# Recognition of a DUF1653 Domain by an Antibody Fv: A Case Study in Interface Substitution

The target was a DUF1653 domain-containing protein from *Clostridium*, and the binder was an antibody Fv, with each chain numbered sequentially from its first residue.

Target sequence: MREIKYPAIYKHFKNNYYAVMSVSNLKSNKDSCEGCNKLTAYHTELNKNIDIYKKDNKYFHNETSDKTLVLYKALYDDKGIYARPLEMFISKVDKSKYSDAKQEFRFELID

Starting design, heavy and light chains: VH: EVQLVESGGGLVQPGGSLRLSCAASGFRFNDANLDWVRQAPGKGLEWVADVDLEEGIEIYNQRFKGRFTLSVDRSKNTLYLQMNSLRAEDTAVYYCARRSLDSKILRYWGQGTLVTVSS VL: DIQMTQSPSSLSASVGDRVTITCKASQDIYSWLAWYQQKPGKAPKLLIYSADSLYTGVPSRFSGSGSGTDFTLTISSLQPEDFATYYCQQGFSSPITFGQGTKVEIK

Predicted structure:
Amino acid sequence: MREIKYPAIYKHFKNNYYAVMSVSNLKSNKDSCEGCNKLTAYHTELNKNIDIYKKDNKYFHNETSDKTLVLYKALYDDKGIYARPLEMFISKVDKSKYSDAKQEFRFELID
Amino acid sequence: EVQLVESGGGLVQPGGSLRLSCAASGFRFNDANLDWVRQAPGKGLEWVADVDLEEGIEIYNQRFKGRFTLSVDRSKNTLYLQMNSLRAEDTAVYYCARRSLDSKILRYWGQGTLVTVSS
Amino acid sequence: DIQMTQSPSSLSASVGDRVTITCKASQDIYSWLAWYQQKPGKAPKLLIYSADSLYTGVPSRFSGSGSGTDFTLTISSLQPEDFATYYCQQGFSSPITFGQGTKVEIK
Repeated sequence: MREIKYPAIYKHFKNNYYAVMSVSNLKSNKDSCEGCNKLTAYHTELNKNIDIYKKDNKYFHNETSDKTLVLYKALYDDKGIYARPLEMFISKVDKSKYSDAKQEFRFELID
Repeated sequence: EVQLVESGGGLVQPGGSLRLSCAASGFRFNDANLDWVRQAPGKGLEWVADVDLEEGIEIYNQRFKGRFTLSVDRSKNTLYLQMNSLRAEDTAVYYCARRSLDSKILRYWGQGTLVTVSS
Repeated sequence: DIQMTQSPSSLSASVGDRVTITCKASQDIYSWLAWYQQKPGKAPKLLIYSADSLYTGVPSRFSGSGSGTDFTLTISSLQPEDFATYYCQQGFSSPITFGQGTKVEIK
């Protein structure tokens, strides 16, 4: 399983750049929403906004059952925060559709 | 609110042609991935074609051997399915759907438009 | 193309029964599987994505499991409104493909 680094800049295989800021984990019994800051992120696979809760520099969610969501922003606009399931973020390009893509992975670290 | 509205279905004779329309609203059309999926009466779902509107990349179900073609009017936020050399087995409800980017799930579906190919 | 095979093609069950539908992929699709419910005259509705992730608003009696090639949709206690046809769909590779469907009838 690929590890991701954050905060960091990634290049998408369609040649746009994104800043990965953090990850959000599925809320557990140890997590409390009391006193949390709330932000909105657009879930890329469900095509809808979801709530992300922040407390003590940790992010979590409970509106979807994804284990881990990668929180990132585009560097080419200011359209808000995206949430993408970790498995999707670290996945390879579908070369059966994008046969001319040069990148192996959908997102590749710029370092 | 995301909406997909299909139109253009109807009765057509074998060998004929028909163009289906999918009018889209409530999302950034030029950044979306869209699908056509059909369902013959009493049968299962069959994928027809999809397009990545950002990249302009279209892929087609090879079972139709080039008889079906996608086209787009970006000024009207409308996807078309041109169907040529129609056969009785092409009789189906044709759905337009909006696909997620990675998992390829079809979260949003139109109501479908019925195509009947009959003598 | 990745072939998706559902079992059974149809089943009859009573309200309250546990219902299990299986889906087999012709190659490893990891966890890139969705389940849909379709009622007569309506478009399919998403139930489960990523093999086991329940879509918001879907009743908790629905659950998904599996990875690789073998996947299962379970309805823990069948309700009258669950009369429908269920489809699996792989999203791992283009083109997307559906299982042939499983019709669930309430006795």

Every structure and every outcome below was computed, with binding judged by a model's score for the interface; nothing was measured at the bench.

## 1. Light Ser94Gly

Basically, light Ser94Gly pushed predicted binding sharply downward, and the incumbent stayed in place. Ser94 lies in CDR-L3, where its backbone hydrogen-bonded to target Asp94 and Ser96 while its side chain formed a further hydrogen bond to Asp94. The model could not place the glycine variant reliably, so its new contacts cannot be read. Glycine has no side chain with which to replace the serine hydroxyl, and that loss probably contributed.

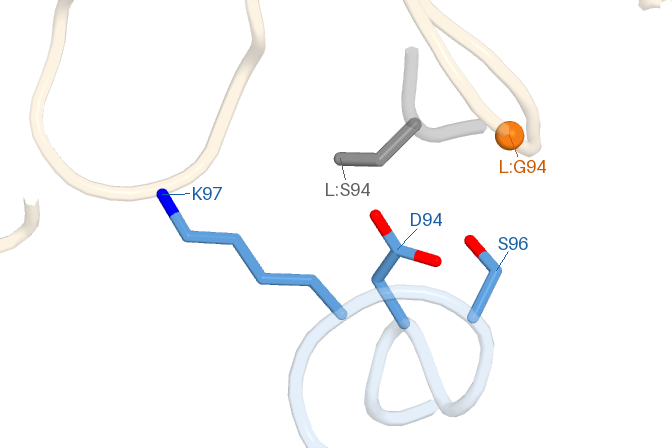
Light Ser94Gly laid onto the earlier design's pose, with the old side chain in gray, the new residue in orange, and target Asp94, Ser96 and Lys97 in blue. Only one of the repeated predictions is pictured each time, with dashes for its possible hydrogen bonds; some don't hold up in repeat predictions, and the text doesn't count them.

## 2. Heavy Leu101Gly

The predicted affinity of the heavy Leu101Gly variant for the target decreased greatly, and the candidate was set aside. Leu101 sits in CDR-H3, and in the incumbent it made only slight contact with target Thr44, Glu45, Arg84 and Arg106. No trustworthy pose emerged for the variant. Such light contacts do not account for so large a drop. One possible reason is that glycine made the loop more flexible as well as removing the side chain.

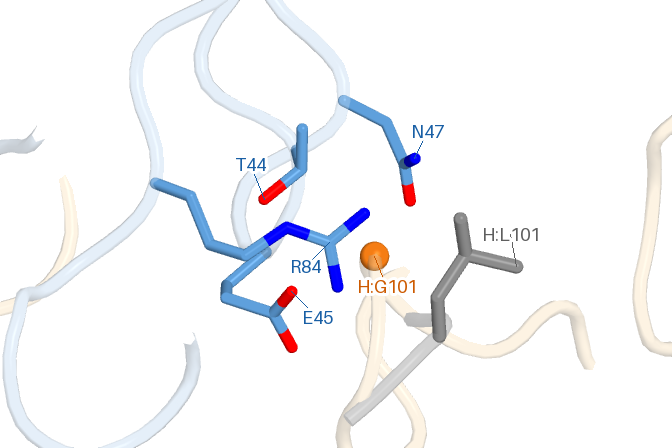
Heavy Leu101Gly laid onto the earlier design's pose, near target Thr44, Glu45, Asn47 and Arg84.

## 3. Heavy Arg107Glu / Light Ser31Asp

The consequence of combining heavy Arg107Glu with light Ser31Asp was much weaker predicted binding, so the incumbent was retained. Arg107, in CDR-H3, had only grazed target Leu46 and Asn47. Ser31, in CDR-L1, had hydrogen-bonded to target Glu87. The model offered no dependable pose for the pair. An aspartate facing Glu87 would set two negative charges against each other, a plausible source of trouble, but the two substitutions were made together and their effects cannot be separated.

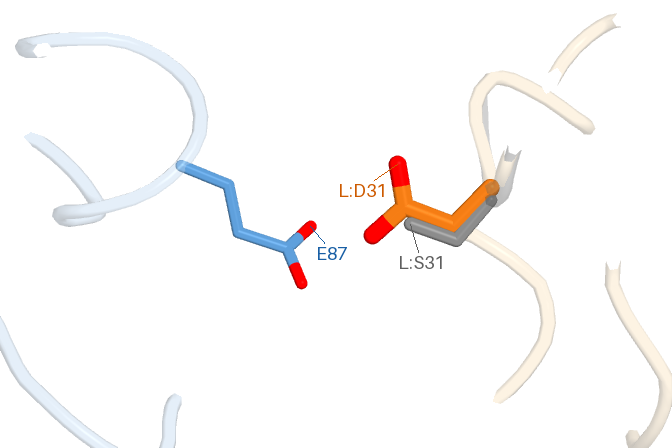
Light Ser31Asp laid onto the earlier design's pose, facing target Glu87.

## 4. Light Tyr49Ile

In this binder, light Tyr49Ile did not appreciably alter predicted binding, and the incumbent was kept. Tyr49 is a framework residue that packed against target Leu46 and Asp66 and hydrogen-bonded to Asp66. Isoleucine packed on Glu45 and Leu46 instead, and the whole pose shifted. Heavy Arg107 gained a hydrogen bond to the backbone of Thr44 and packing on Asn47, and heavy Tyr108 now hydrogen-bonded to the Asn47 side chain. Heavy Arg98 lost its contacts with Tyr42 and Asn47, and heavy Ser100 lost its hydrogen bond to Glu45. These gains and losses may roughly have cancelled.

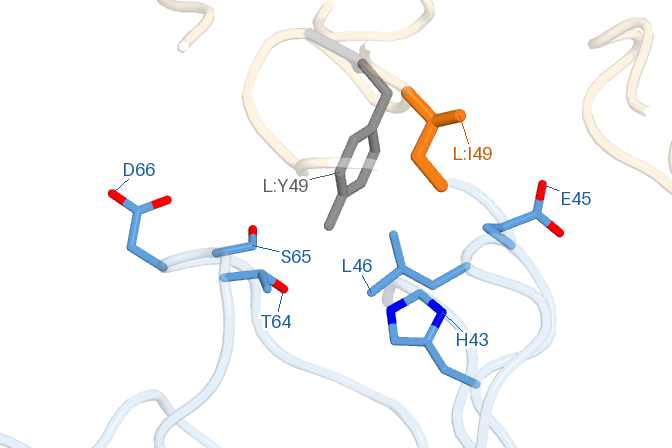
Light Tyr49Ile among target His43, Glu45, Leu46, Thr64, Ser65 and Asp66.

## 5. Heavy Ser103Val

The binder bearing heavy Ser103Val was predicted to stick to the target far worse than the incumbent, which therefore stood. Ser103, in CDR-H3, had hydrogen-bonded to target Glu45 through both its backbone and its side chain, and had packed on Met88. The variant could not be positioned with confidence. Valine can pack on a methionine but cannot form a side-chain hydrogen bond to Glu45, which may explain much of the loss.

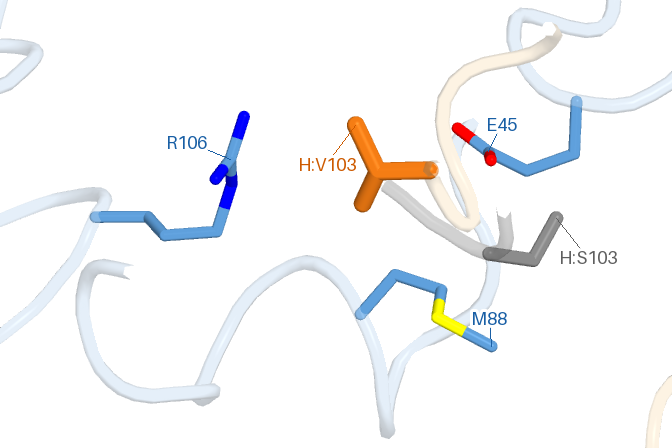
Heavy Ser103Val laid onto the earlier design's pose, beside target Glu45, Met88 and Arg106.

## 6. Heavy Ser100Ile

Against the target, the heavy Ser100Ile form was predicted to perform far worse than the incumbent, and it was not carried forward. Ser100, also in CDR-H3, had hydrogen-bonded to target Glu45 and packed against it. The replacement yielded no reliable pose. Isoleucine is larger and wholly nonpolar, so it probably made a poor neighbor for a charged glutamate that had been paired with a small hydroxyl.

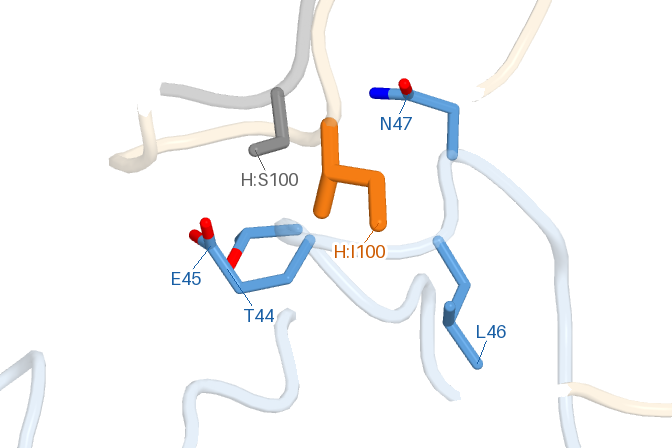
Heavy Ser100Ile laid onto the earlier design's pose, near target Thr44, Glu45, Leu46 and Asn47.

## 7. Light Tyr49Lys

Basically, light Tyr49Lys pushed predicted binding steeply downward, leaving the incumbent unchanged. The tyrosine's packing on target Leu46 and Asp66, and its hydrogen bond to Asp66, were again at stake. This time the model found no credible placement. Lysine might have been expected to suit the negative Asp66, yet isoleucine at this position had held level while lysine did not. A likely reason is that a charged chain is a poor partner for the greasy Leu46.

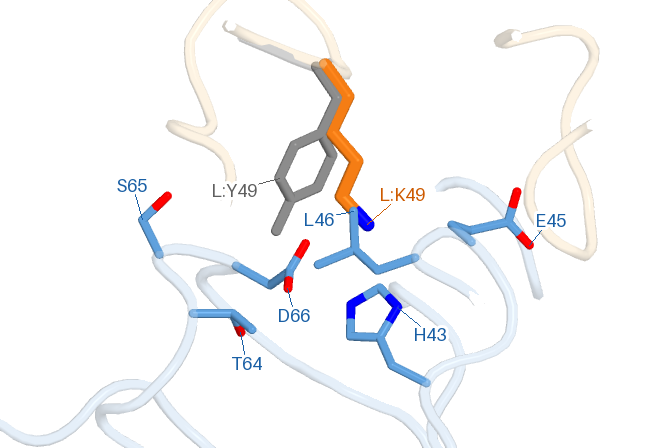
Light Tyr49Lys laid onto the earlier design's pose, among target His43, Glu45, Leu46, Thr64, Ser65 and Asp66.

## 8. Heavy Arg107Phe

The predicted affinity of the heavy Arg107Phe variant for the target increased, and this candidate became the new incumbent. Arg107 had only brushed target Leu46 and Asn47, whereas phenylalanine packed firmly on Asn47. There were costs: heavy Arg98 lost its hydrogen bond to Tyr42, and heavy Tyr108 lost its bond to the backbone of Asn47. Light Thr56 exchanged a hydrogen bond to the backbone of Glu63 for one to Lys48. The broad aromatic ring probably used this surface better than the arginine had.

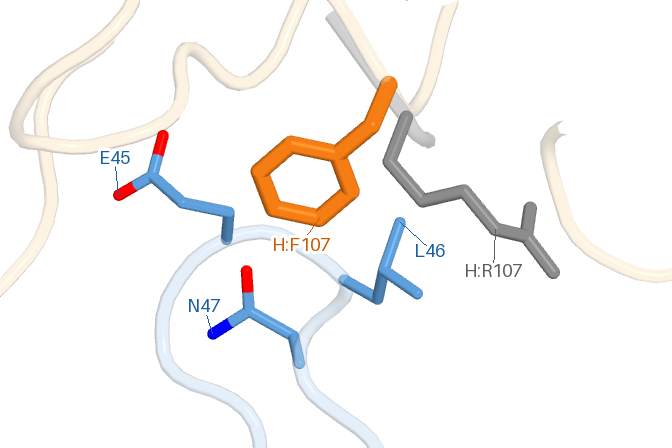
Heavy Arg107Phe near target Glu45, Leu46 and Asn47.

## 9. Light Ser94Ile

The consequence of light Ser94Ile was much weaker predicted binding, and the incumbent, now carrying Phe107, remained. The serine's backbone hydrogen bonds to target Asp94 and Ser96, and its side-chain bond to Asp94, were the contacts at risk. The variant had no dependable pose. Glycine had failed here in the predictions as well; the two replacements differ greatly in size, but both lack a hydroxyl for Asp94, which is the likeliest common cause.

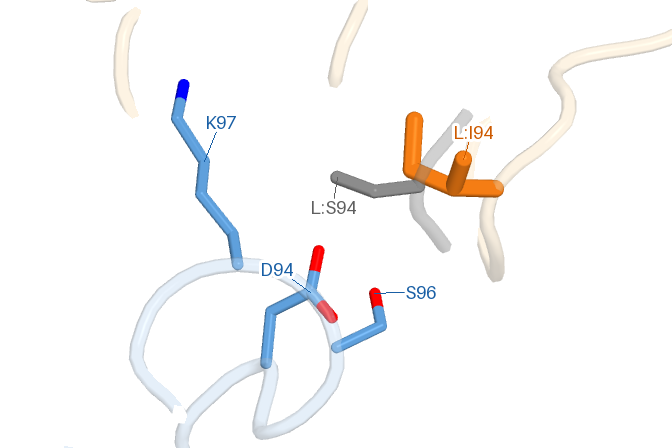
Light Ser94Ile with target Asp94, Ser96 and Lys97.

## 10. Heavy Asp52Phe

In this binder, heavy Asp52Phe greatly reduced predicted binding, and the incumbent stood. Asp52, in CDR-H2, had formed a salt bridge with target Lys14, and had both hydrogen-bonded to and packed on Tyr98. No convincing pose was obtained for phenylalanine. An aromatic ring might still stack with Tyr98, but it cannot neutralize Lys14, and the loss of that charge pairing probably mattered most.

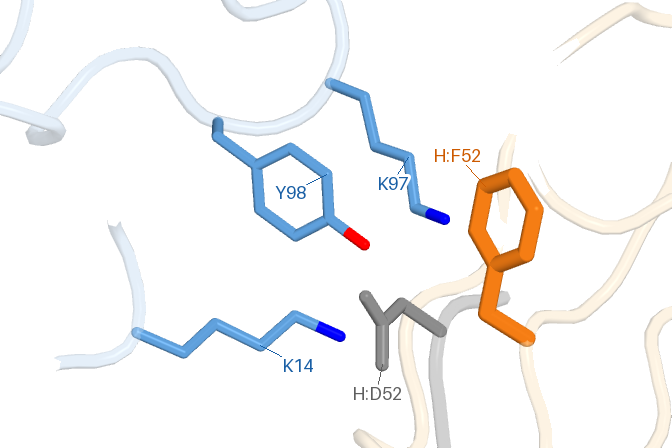
Heavy Asp52Phe near target Lys14, Lys97 and Tyr98.

## 11. Heavy Leu101Gln

The binder bearing heavy Leu101Gln was predicted to stick to the target better than the incumbent, and it took over that role. Leu101 had made only faint contact with target Glu45. With glutamine in its place, the residue's backbone hydrogen-bonded to Glu45 and its side chain hydrogen-bonded to Arg84. A polar side chain probably suits this charged neighborhood better than leucine's nonpolar one.

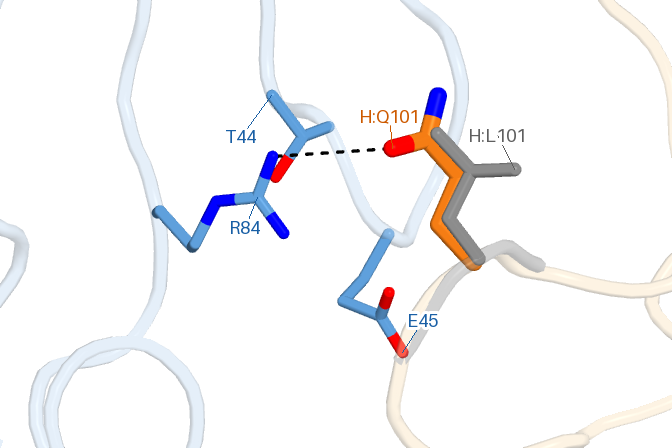
Heavy Leu101Gln near target Thr44, Glu45 and Arg84.

## 12. Heavy Ile57Phe

Against the target, the heavy Ile57Phe form was predicted to perform worse than the incumbent, which was kept. Ile57, in CDR-H2, had packed on both target Lys97 and Tyr98. Phenylalanine kept its packing on Tyr98 but lost Lys97. The larger, flatter side chain apparently fitted the space between the two residues less well.

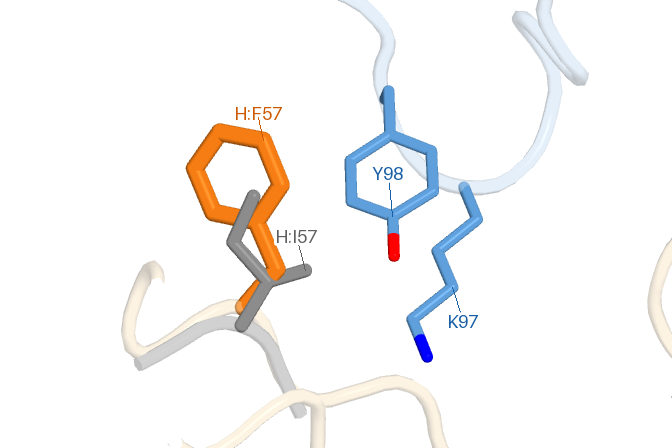
Heavy Ile57Phe beside target Lys97 and Tyr98.

## 13. Heavy Arg28His

Basically, heavy Arg28His pushed predicted binding nowhere, and the incumbent was not replaced. Arg28, in CDR-H1, had lain close to target Lys79, a residue of the same charge. Histidine made no lasting contact with the target. Relief from a mild repulsion might have been expected to help, but this position probably lies too far out on the edge to matter much.

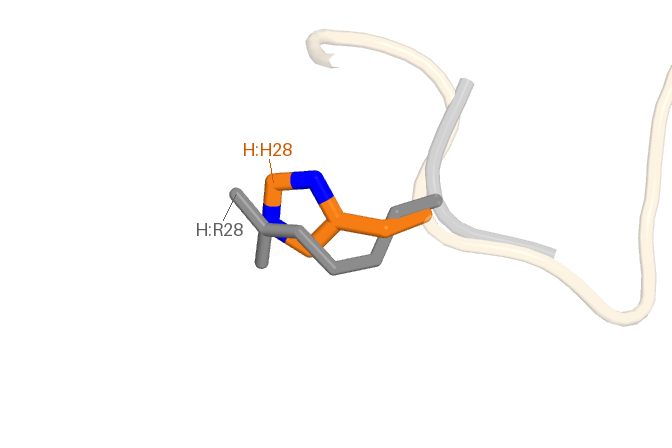
Heavy Arg28His, with no target residue close enough to be drawn.

## 14. Heavy Asn33Asp

The predicted affinity of the heavy Asn33Asp variant for the target was maintained, and the incumbent stayed. Asn33, in CDR-H1, had touched target Lys97 and Tyr98 only lightly, and aspartate did the same. Added negative charge near a lysine can be favorable, but no salt bridge formed here, which fits the lack of gain.

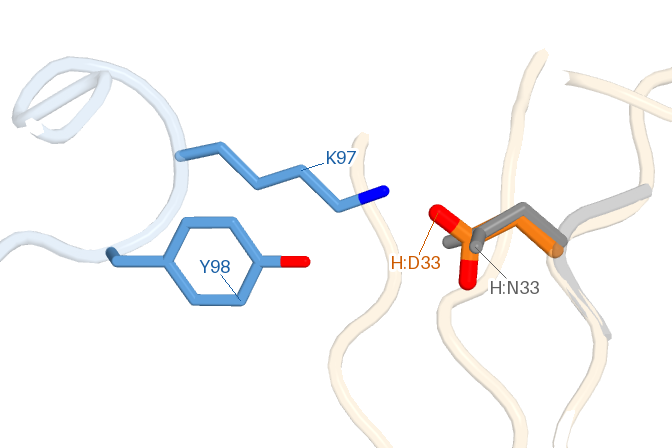
Heavy Asn33Asp near target Lys97 and Tyr98.

## 15. Heavy Arg28His / Heavy Lys104Tyr

The consequence of joining heavy Arg28His to heavy Lys104Tyr was stronger predicted binding, and the double variant became the incumbent. His28 again lacked steady target contact. In CDR-H3, Lys104 had packed on target Asp94 and formed a salt bridge with it; Tyr104 kept the packing and replaced the salt bridge with a hydrogen bond. Since Arg28His alone had been neutral on this same background, the gain probably came from Lys104Tyr, although that substitution was not tested by itself. The contacts do not show why tyrosine should surpass a salt bridge.

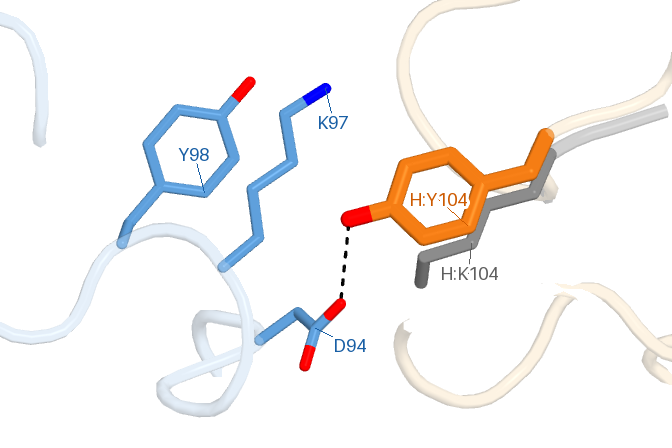
Heavy Lys104Tyr near target Asp94, Lys97 and Tyr98.

## 16. Light Tyr49Ile, on the New Background

In this binder, light Tyr49Ile now reduced predicted binding, and the incumbent was retained. As before, isoleucine gave up the contacts with target Asp66 and packed on Glu45 and Leu46. Here, however, heavy Ser100 lost its packing on Glu45, and heavy Gln101 lost its hydrogen bonds to Glu45 and Arg84. The substitution probably cost more because the incumbent had more CDR-H3 contacts to lose.

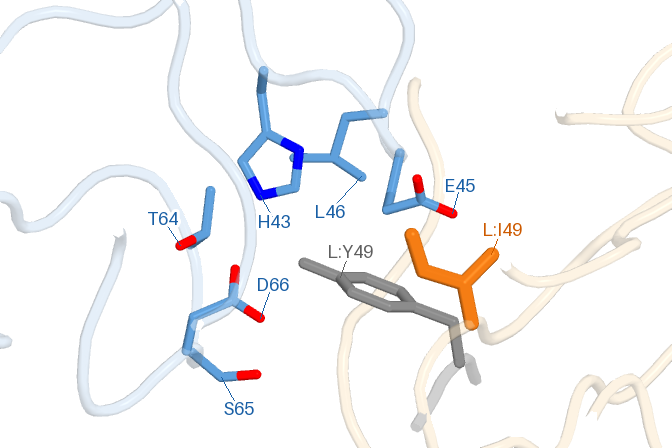
Light Tyr49Ile on the later background, among target His43, Glu45, Leu46, Thr64, Ser65 and Asp66.

## 17. Heavy Tyr104His / Light Tyr55Arg

The binder bearing heavy Tyr104His and light Tyr55Arg was predicted to stick to the target far worse than the incumbent, which held its place. His104 only skimmed target Asp94, losing the tyrosine's packing and hydrogen bond. In CDR-L2, Arg55 scarcely met Leu46, on which Tyr55 had packed. Heavy Gln101 also lost its bond to Arg84, and heavy Asp102 its packing on Glu45. Both replacements are less suited to the contacts they inherited, but the blame cannot be divided between them.

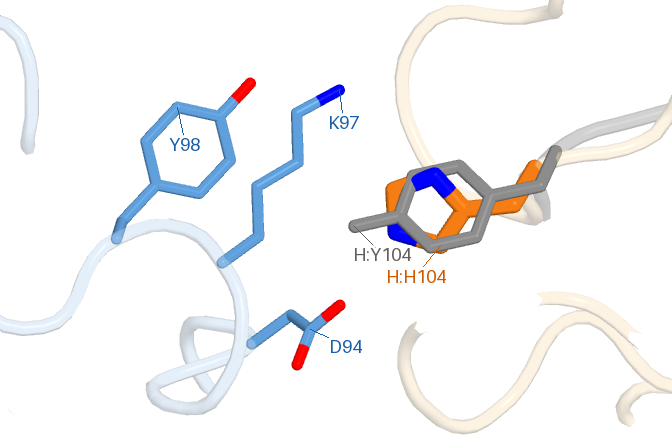
Heavy Tyr104His near target Asp94, Lys97 and Tyr98.

## The Resulting Design

The best design carried four heavy-chain substitutions: Arg28His, Leu101Gln, Lys104Tyr and Arg107Phe. It was predicted to bind far better than the starting design.

Final design, heavy and light chains: VH: EVQLVESGGGLVQPGGSLRLSCAASGFHFNDANLDWVRQAPGKGLEWVADVDLEEGIEIYNQRFKGRFTLSVDRSKNTLYLQMNSLRAEDTAVYYCARRSQDSYILFYWGQGTLVTVSS VL: DIQMTQSPSSLSASVGDRVTITCKASQDIYSWLAWYQQKPGKAPKLLIYSADSLYTGVPSRFSGSGSGTDFTLTISSLQPEDFATYYCQQGFSSPITFGQGTKVEIK

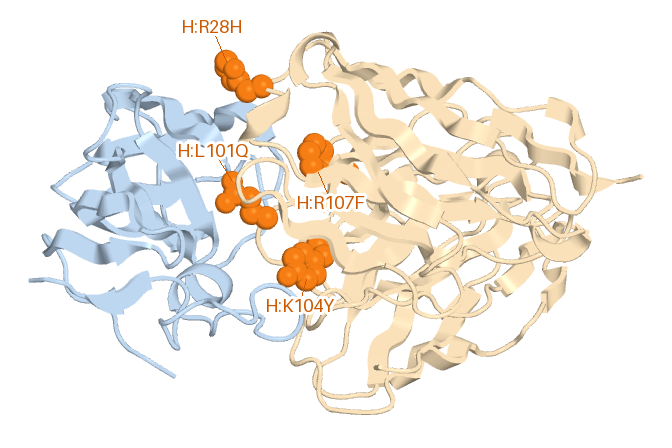
The whole final complex, with the target in pale blue, the binder in pale orange, and the side chains that differ from the start shown as orange spheres.

## What This Target Wants from a Binder

The predictions favor a CDR-H3 that is polar at its center and aromatic toward its end. Heavy Ser100 and Ser103 are best left as small hydroxyl residues beside target Glu45; the nonpolar replacements tried there fared badly. Position 101 favors glutamine, which reaches Arg84, over leucine, and glycine should be avoided. Phenylalanine suits position 107, against Asn47. Tyrosine appears to suit position 104, against Asp94, though it was only ever tested in company.

In CDR-H2, an acid at position 52 should be kept for Lys14, and isoleucine at 57 for Lys97 and Tyr98. Asp50 and Glu54 also form salt bridges with target lysines, but were not varied. More acid is not automatically better: Asn33Asp gained nothing.

On the light chain, Ser94 is best kept for Asp94, since neither a smaller nor a larger nonpolar residue served. Tyr49 is the safest choice against Leu46 and Asp66: isoleucine was tolerated on one background but not another, and lysine was strongly disfavored. Acids facing Glu87, and arginine in place of Tyr55 over Leu46, look unwise, but both were tested only in pairs, so that advice remains tentative.